Designing a minibinder for a YqaJ domain protein

The target is a YqaJ viral recombinase domain-containing protein from Rhipicephalus.

Target sequence: MITASVAYSVFTRVNTIRTKAGPHDLRALLRVLMRESRVTNEDMQRGITLEPVAKEAYKNQNTHHKGLQLHDCGLSILRGKPFIGASPDAIITCECCSPRLLEVKCPRSLERFTEYEVVYQGGKMQLKQNSRYFCQTQVQMGVTELPSTEVFVYVSDAENMTLNVTFLQDYFDEVVERATFFFQALRIASHA

Starting binder sequence: MPKWRIVKENLTQEELKKYLEERGVPVEFSGERRVTHENESSNRLIVSYDKKTKRFKIIQILR

Computed backbone of the complex, before any changes:
């Protein structure tokens, strides 16, 4: 299973595989990716612990939206490609706006998150398109077929921000193509 | 105008599985609340779990 959270590593490493000659140990790469996704560290545990708190903070900041609800999601898989899936943190619904995804990020520092992951473009702050979090949101939107995501970056009730991310079909199609290539190459290697 | 609706609510795991399987939507469970399902494009169904009621609901995204 290639999830939205691992897709960036697959996306970037497939490009490297295709552009550099020579043998590649795809099983070793997969083991590294699987180990990274399974290893709990302080940052990962922080995200798990703070996500419910961040969701409450999000709701408290958005009382303008009549009937606002956050619906916790299960794992959705891509139709026709069940090895690609996503589990957004929630779906946001209200009476005034179209449904959209919520993704919560709980970094230790808003300033460092902004420095590394955010760019000022088009008169507003946006996730950098080369950010792993941008890739994650694209996979989440593509699998769920929803056109936008709010990324809620939460450090504390006094220190947080919301970034709006729009679905880019061409970007998602490329991620799916590279994930499919990687999955097929891995299946061949595992039988060899 | 909202482009979504709640199709079913207060479903047990067994009721959710029956509903989705009758519509040809593959579903798997891991524990009490984790559910894996295919996003069927013609139906656009999303499964949500309510921690207070310990029941599932199905949200349909309308076109």
């Amino acid at each position: 299973m290639i999830t939205a959270s691992v897709a960036y590593s697959v996306f970037t490493r497939v490009n490297t595989i295709r552009t550099k000659a020579g043998p590649h140990d795809l099983r070793a790469l997969l083991r590294v990716l699987m180990r990274e996704s399974r290893v709990t560290n302080e940052d990962m545990q922080r995200g798990i612990t703070l996500e419910p708190v961040a969701k409450e903070a999000y709701k408290n900041q958005n009382t303008h939206h009549k009937g606002l609800q956050l619906h916790d999601c299960g794992l959705s898989i891509l139709r026709g490609k069940p090895f690609i899936g996503a589990s957004p943190d929630a779906i946001i619904t209200c009476e005034c706006c179209s449904p959209r995804l919520l993704e919560v990020k709980c970094p230790r520092s808003l300033e460092r998150f902004t420095e590394y992951e955010v760019v000022y473009q088009g008169g507003k702050m946006q996730l950098k398109q080369n950010s792993r979090y941008f890739c994650q949101t694209q996979v989440q939107m593509g699998v769920t077929e929803l056109p936008s995501t709010e990324v809620f970056v939460y450090v504390s009730d006094a220190e947080n921000m919301t970034l709006n991310v729009t679905f880019l079909q061409d970007y998602f199609d490329e991620v799916v193509e590279r994930a499919t290539f990687f999955f097929q190459a891995l299946r061949i290697a595992s039988h060899a | 105008m909202p482009k979504w609706r709640i199709v079913k609510e207060n479903l047990t795991q067994e009721e959710l599985k029956k509903y989705l399987e009758e519509r040809g939507v593959p579903v798997e469970f891991s524990g009490e609340r984790r559910v894996t399902h295919e996003n069927e494009s013609s139906n656009r169904l999303i499964v949500s779990y309510d921690k207070k009621t310990k029941r599932f609901k199905i949200i349909q995204i309308l076109r």

All structures and binding effects here are model predictions, so experiments might show something different.

1. Problem: True or false: I59T+I61M is predicted to outperform the starting design in binding the target. Solution: False, it is predicted to underperform by a large margin. In the binder's fifth strand, Ile59 rests against the target's His71, and Ile61 against its Pro99 and Leu146. The variant has no reliably modelled position on the target, so its contacts cannot be compared. A smaller, polar threonine and a flexible methionine may weaken this hydrophobic face, but neither can be blamed alone.

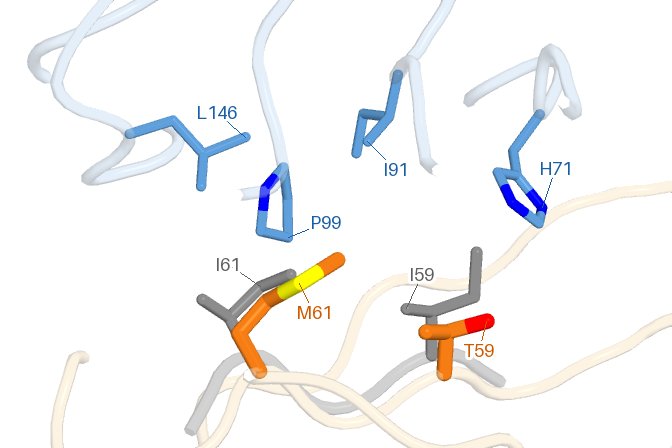
I59T and I61M near the target's His71, Ile91, Pro99 and Leu146, with old side chains gray, new ones orange and target residues blue. Throughout, dashed lines are the polar contacts of just the one model drawn; the description keeps to bonds found in a majority of the models.

2. Problem: Does I46F reduce the binder's predicted affinity for the target? Solution: No, predicted affinity increases. Ile46, in the binder's fourth strand, touches the target's Ile91, while phenylalanine reaches both Ile91 and Thr144. The larger ring probably fills this nonpolar patch more fully. Elsewhere, the binder's Lys57 gains a hydrogen bond to the target's Gln69, and the binder's Asn39 loses one to the Thr144 backbone. I46F is carried forward.

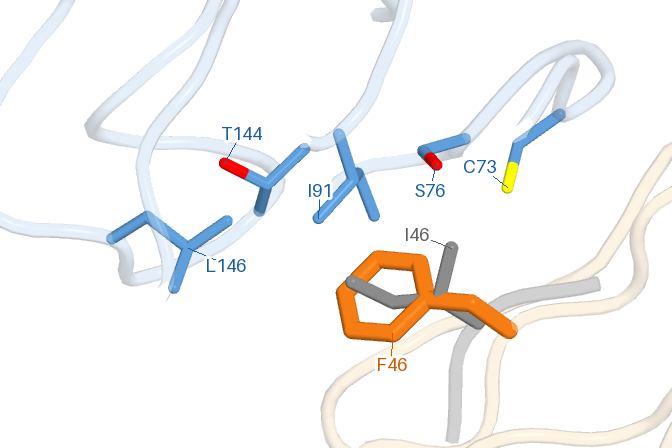
I46F beside the target's Ile91, Thr144 and Leu146.

3. Problem: Would W4Y+L20M+R34Y+Y49Q help or hurt the interaction with the target? Solution: Help, according to the prediction. In the binder's third strand, Tyr34 trades arginine's hydrogen bond to the target's Ser87 for packing and hydrogen bonding at Gly74, plus a backbone bond with Leu75. The binder's Thr36 also pairs with that leucine, in place of Val35 and His37. Tyr4, in the first strand, keeps tryptophan's contacts with the target's Thr93 and Pro99. Gln49 loses a backbone bond to the target's Asp72, and helical position 20 has no lasting contact either way. The rearranged strand pairing may explain the gain, though no change is isolated. All four are kept.

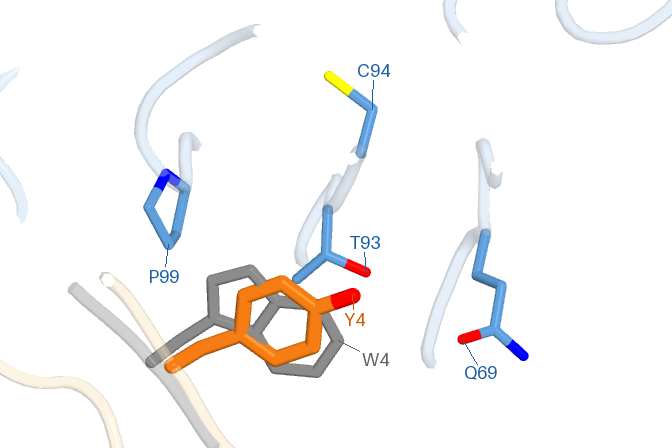
W4Y beside the target's Thr93 and Pro99.

4. Problem: True or false: H37F+K57L is predicted to bind the target better than the best design so far. Solution: False, it is predicted to underperform. Loop position 37 of the binder touches the target's Ile77 with either ring. In the fifth strand, Leu57 still lies against the target's His71 but cannot make lysine's hydrogen bond to it. That loss is a plausible cause, although H37F may contribute.

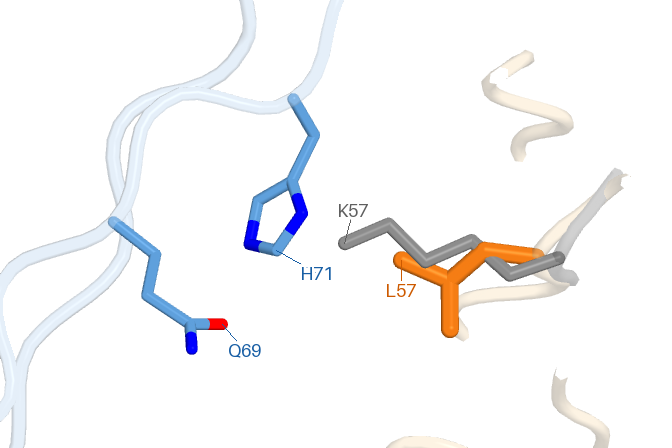
K57L beside the target's Gln69 and His71.

5. Problem: Does H37V+E40Q+F46N+R63Y reduce the binder's predicted affinity? Solution: Yes, predicted affinity decreases. Two salt bridges disappear, from the binder's loop residue Glu40 to the target's Arg79 and from its terminal Arg63 to the target's Glu145. Neutral Gln40 shifts to Glu145, and Tyr63 finds no lasting partner. The small, polar Asn46 keeps the target's Ile91 but loses Thr144. New contacts, including the binder's Val37 against Arg79, apparently do not make up for the lost charge pairs and packing.

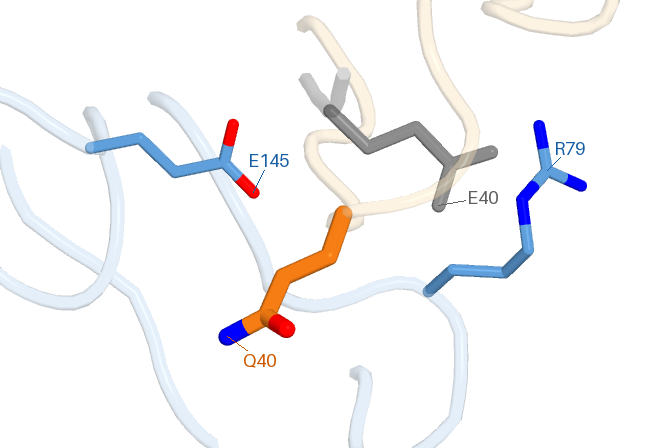
E40Q with the target's Arg79 and Glu145.

6. Problem: Would Y4I+E38D help or hurt the interaction? Solution: Hurt, in the prediction. The binder's Ile4 still meets the target's Thr93 and Pro99, though without an aromatic face. In the loop, Glu38 only grazes the target, whereas Asp38 forms a salt bridge with its Arg79. The binder's Glu40 loses its own bridge to that arginine, so the charge pair has merely moved. Two hydrogen bonds also appear elsewhere, and the contacts do not clearly explain the decline.

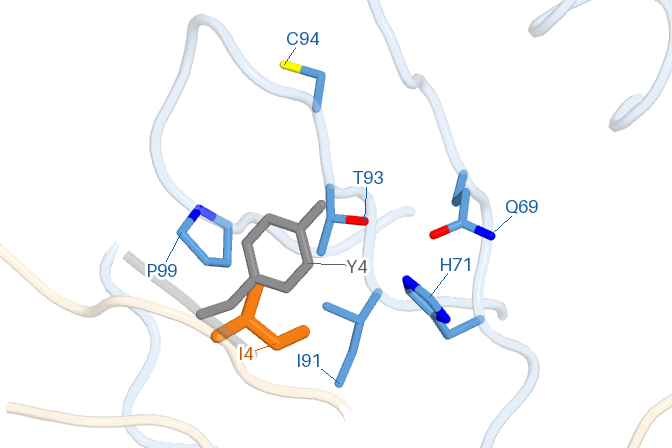
Y4I beside the target's Thr93 and Pro99.

7. Problem: True or false: K3D+T36I+V47R+S48R is predicted to outperform the best design so far. Solution: False, its predicted binding is far weaker. The binder's Thr36 normally pairs with the backbone of the target's Leu75 and Ile77, while Ser48, in the fourth strand, touches the target's His71 and bonds to its Asp72 backbone. Lys3 and Val47 make only glancing contact. The variant cannot be placed with confidence, so the cause is uncertain, but two long arginines may crowd the close approach of the strands.

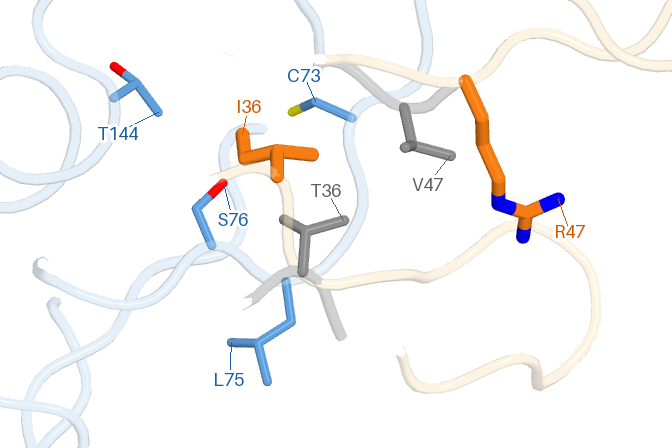
T36I and V47R near the target's Cys73, Leu75 and Ser76.

8. Problem: Does H37I+E40Q+F46S+Q49R reduce the binder's predicted affinity? Solution: Yes, predicted affinity falls sharply. The binder's Ser46 scarcely reaches the target's Ile91 and loses Thr144, probably leaving the nonpolar patch underfilled. Gln40 stays against the target's Arg79 without a salt bridge, and the binder's Arg63 loses its bridge to Glu145. Ile37 and Arg49 make much the same contacts as before. As in trial 5, packing and charge pairs are lost together, so their effects cannot be separated.

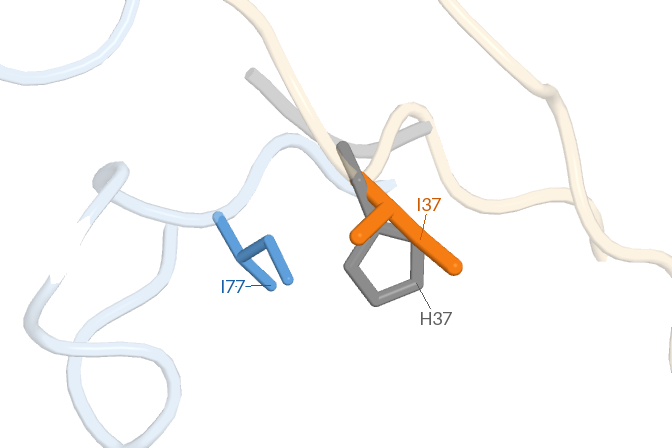
H37I beside the target's Ile77.

9. Problem: Would K51H+I61F help or hurt the interaction? Solution: Hurt, by the model's estimate. In a binder loop, His51 relieves a like-charge approach to the target's Lys55 and hydrogen bonds to its Asp72. Phe61 adds the target's Ile91 to the existing Pro99 and Leu146 contacts. Both look attractive locally, yet the binder's Glu40 loses its packing and salt bridge with the target's Arg79. That more distant loss may outweigh the gains.

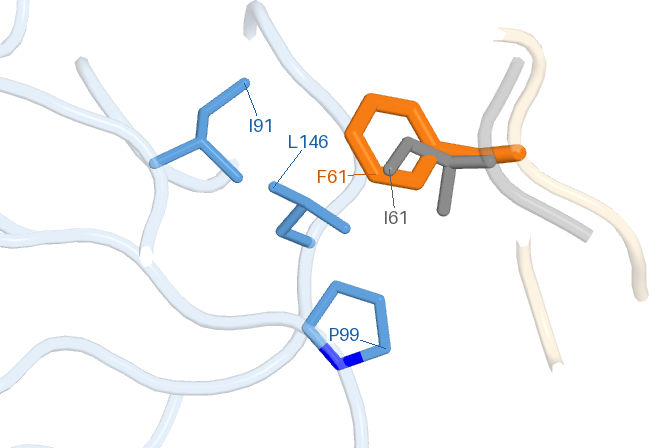
I61F among the target's Ile91, Pro99 and Leu146.

10. Problem: True or false: K57R+I59V is predicted to outperform the best design so far. Solution: False, the two are predicted roughly to tie. The binder's Arg57 keeps lysine's hydrogen bond and packing with the target's His71, and Val59 still touches the same ring. These conservative changes appear to preserve what this site uses, a hydrogen bond donor beside a nonpolar side chain. Neither is kept.

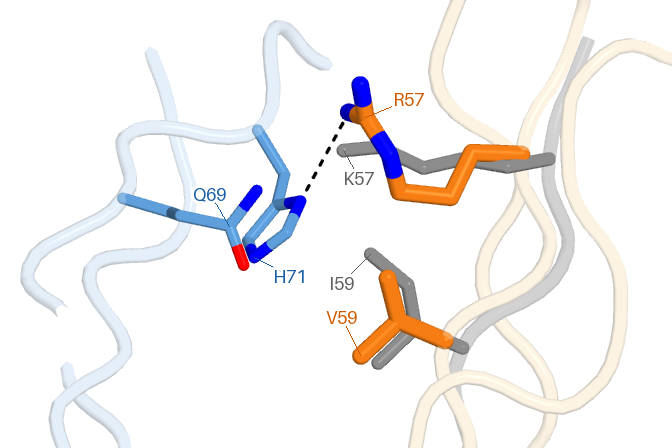
K57R and I59V beside the target's Gln69 and His71.

11. Problem: Does R44Y+I61L reduce the binder's predicted affinity? Solution: Yes, predicted affinity decreases. Arg44, in the binder's fourth strand, brushes the target's Thr144 and Glu145, while Tyr44 makes no sustained contact. Leu61 keeps the target's Pro99 and Leu146. These small differences explain little, but removing a positive charge near Glu145 could matter, as could replacing isoleucine, whose branching near the backbone suits a strand.

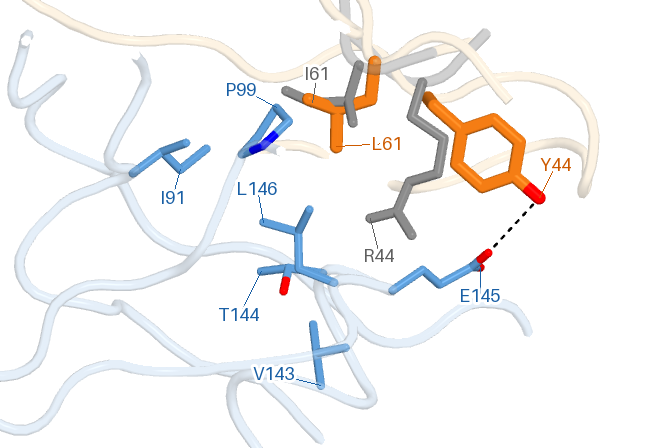
R44Y and I61L near the target's Pro99, Thr144, Glu145 and Leu146.

12. Problem: Would V35I+F46M help or hurt the interaction? Solution: Neither, really, as predicted binding is about the same. In the binder's third strand, Ile35 retains valine's contacts with the target's Leu75 and Ile77. Met46 spans the target's Ile91 and Thr144 as phenylalanine does, suggesting that nonpolar reach matters more here than a ring. The binder's Arg63 loses its salt bridge to the target's Glu145 with no evident net cost. The changes are not kept.

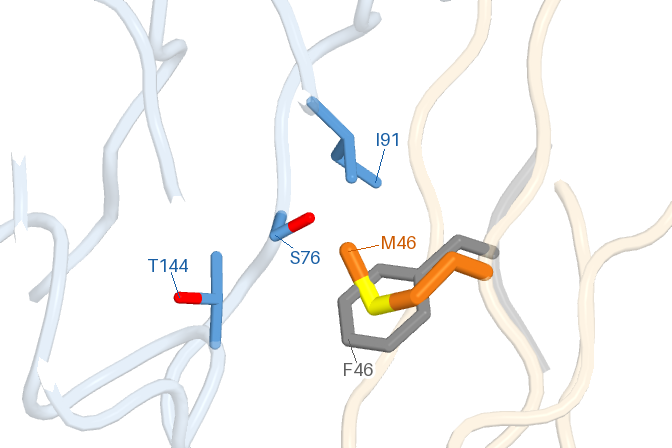
F46M beside the target's Ile91 and Thr144.

13. Problem: True or false: Y34I+H37F+E40P+Q49Y is predicted to outperform the best design so far. Solution: False, it is predicted to underperform. The binder's Ile34 keeps the backbone bond with the target's Leu75 but loses tyrosine's packing and hydrogen bond at Gly74. Uncharged Pro40 gives up the salt bridge to the target's Arg79. Phe37 still touches the target's Ile77, and Tyr49 restores a backbone bond with Asp72, although the binder's Lys51 stops resting against that aspartate. The losses at 34 and 40 are plausible causes.

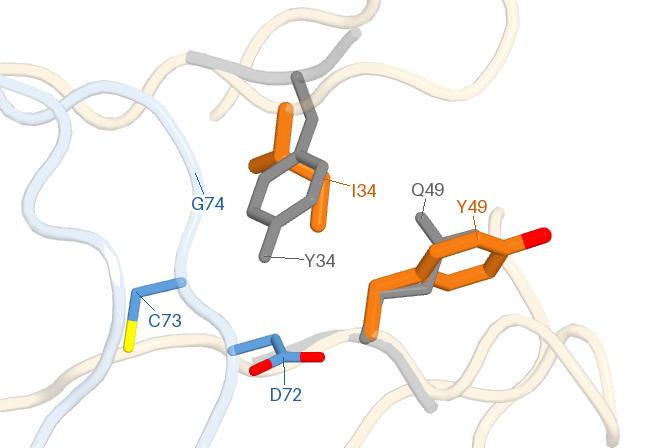
Y34I and Q49Y near the target's Asp72, Cys73 and Gly74.

14. Problem: Does V35M+E38L reduce the binder's predicted affinity? Solution: No, predicted affinity holds about steady. The binder's Met35 keeps the target's Leu75 and Ile77, again suggesting tolerance for different nonpolar shapes. Leu38 replaces glutamate's faint loop contacts with packing against the target's Ser76 and Val143. The pair brings no net gain and is set aside.

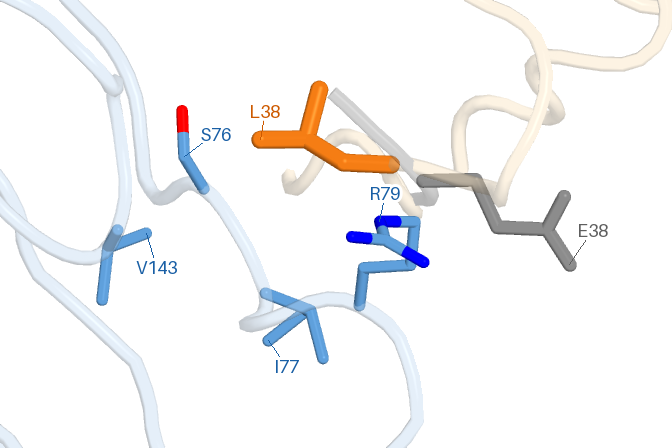
E38L near the target's Ser76, Ile77, Arg79 and Val143.

15. Problem: Would Y4W+F46P help or hurt the interaction? Solution: Hurt, and by a large predicted margin. The binder's Trp4 returns to the starting residue and still meets the target's Thr93 and Pro99. Pro46 touches the target's Ile91 but loses Thr144. Proline is short and lacks the backbone NH used in sheet hydrogen bonding, so it may also distort the binder's fourth strand. It is the likelier cause, though it is not tested alone.

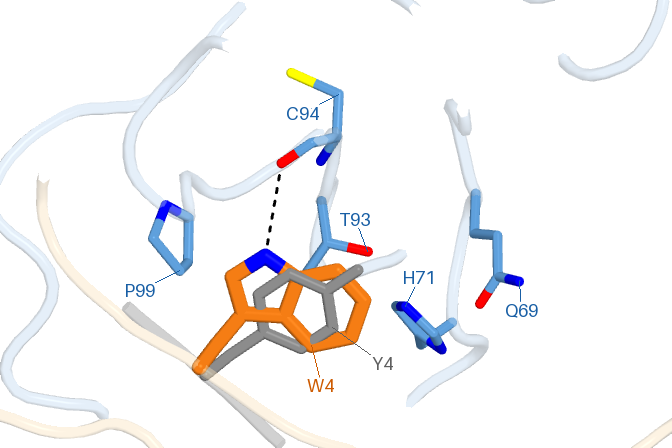
Y4W beside the target's Thr93 and Pro99.

16. Problem: True or false: E38F+L62F is predicted to outperform the best design so far. Solution: True, and the predicted gain is large. The binder's Phe38 lays its ring against the target's Ser76, where glutamate only skimmed Ile77 and Arg79. Phe62, in the fifth strand, has no persistent target contact, just like leucine, but neighbouring Ile61 now reaches the target's Ile91. Phe38 may cover the surface better, and Phe62 may adjust the binder's own packing. Since Leu38 also touches Ser76 in a variant that only ties, that contact alone does not explain the gain. Both changes are kept.

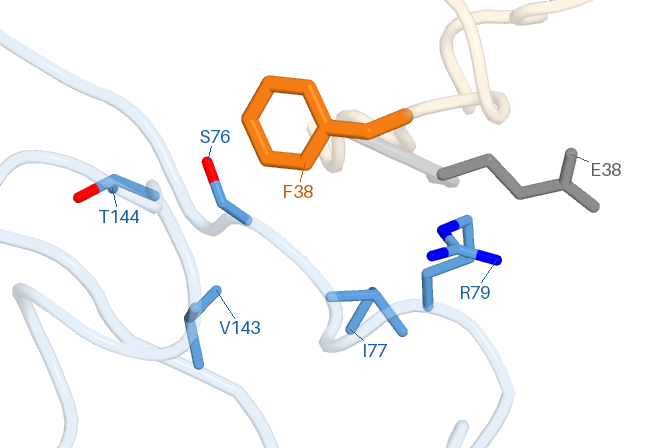
E38F near the target's Ser76, Ile77 and Arg79.

The design from trial 16 is the best overall. It carries W4Y+L20M+R34Y+E38F+I46F+Y49Q+L62F, has a confidently modelled interface, and is predicted to bind far better than the starting design.

Final binder sequence: MPKYRIVKENLTQEELKKYMEERGVPVEFSGERYVTHFNESSNRLFVSQDKKTKRFKIIQIFR

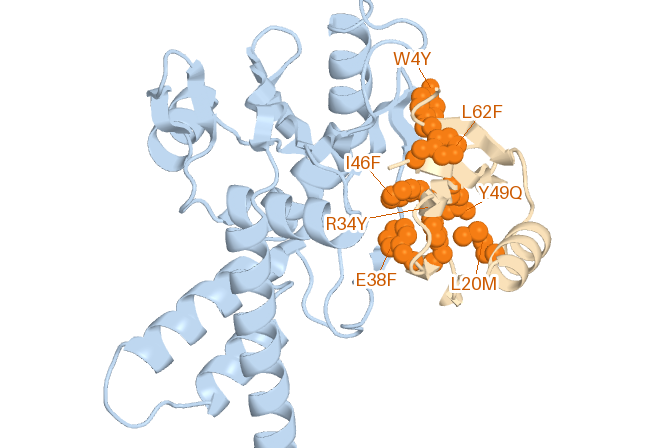
The whole final complex, with the target pale blue, the binder pale orange and side chains that differ from the start as orange spheres.

For this target, the predictions favor a binder that pairs its backbone with the target's Leu75 and Ile77, here through Tyr34 and Thr36, with a nonpolar residue at 35. The best-supported side chain choice is a large hydrophobic one at binder position 46, phenylalanine or apparently methionine, covering the target's Ile91 and Thr144. Around it, they favor binder Ile61 against Pro99 and Leu146, Tyr4 against Thr93 and Pro99, and Tyr34 over Gly74. Phenylalanines at 38 and 62 are favored as a pair.

The target's His71 appears to suit lysine or arginine at binder position 57, isoleucine or valine at 59, and a small Ser48 nearby. The predictions also favor Glu40 opposite the target's Arg79, and arginines at 44 and 63 opposite its Glu145, although the bridge from 63 seems dispensable.

They weigh against small polar residues or proline at 46, losing the Glu40 salt bridge, replacing His37 or Ile61, and arginines at 47 and 48. These warnings are tentative, since each comes from trials that combine several changes.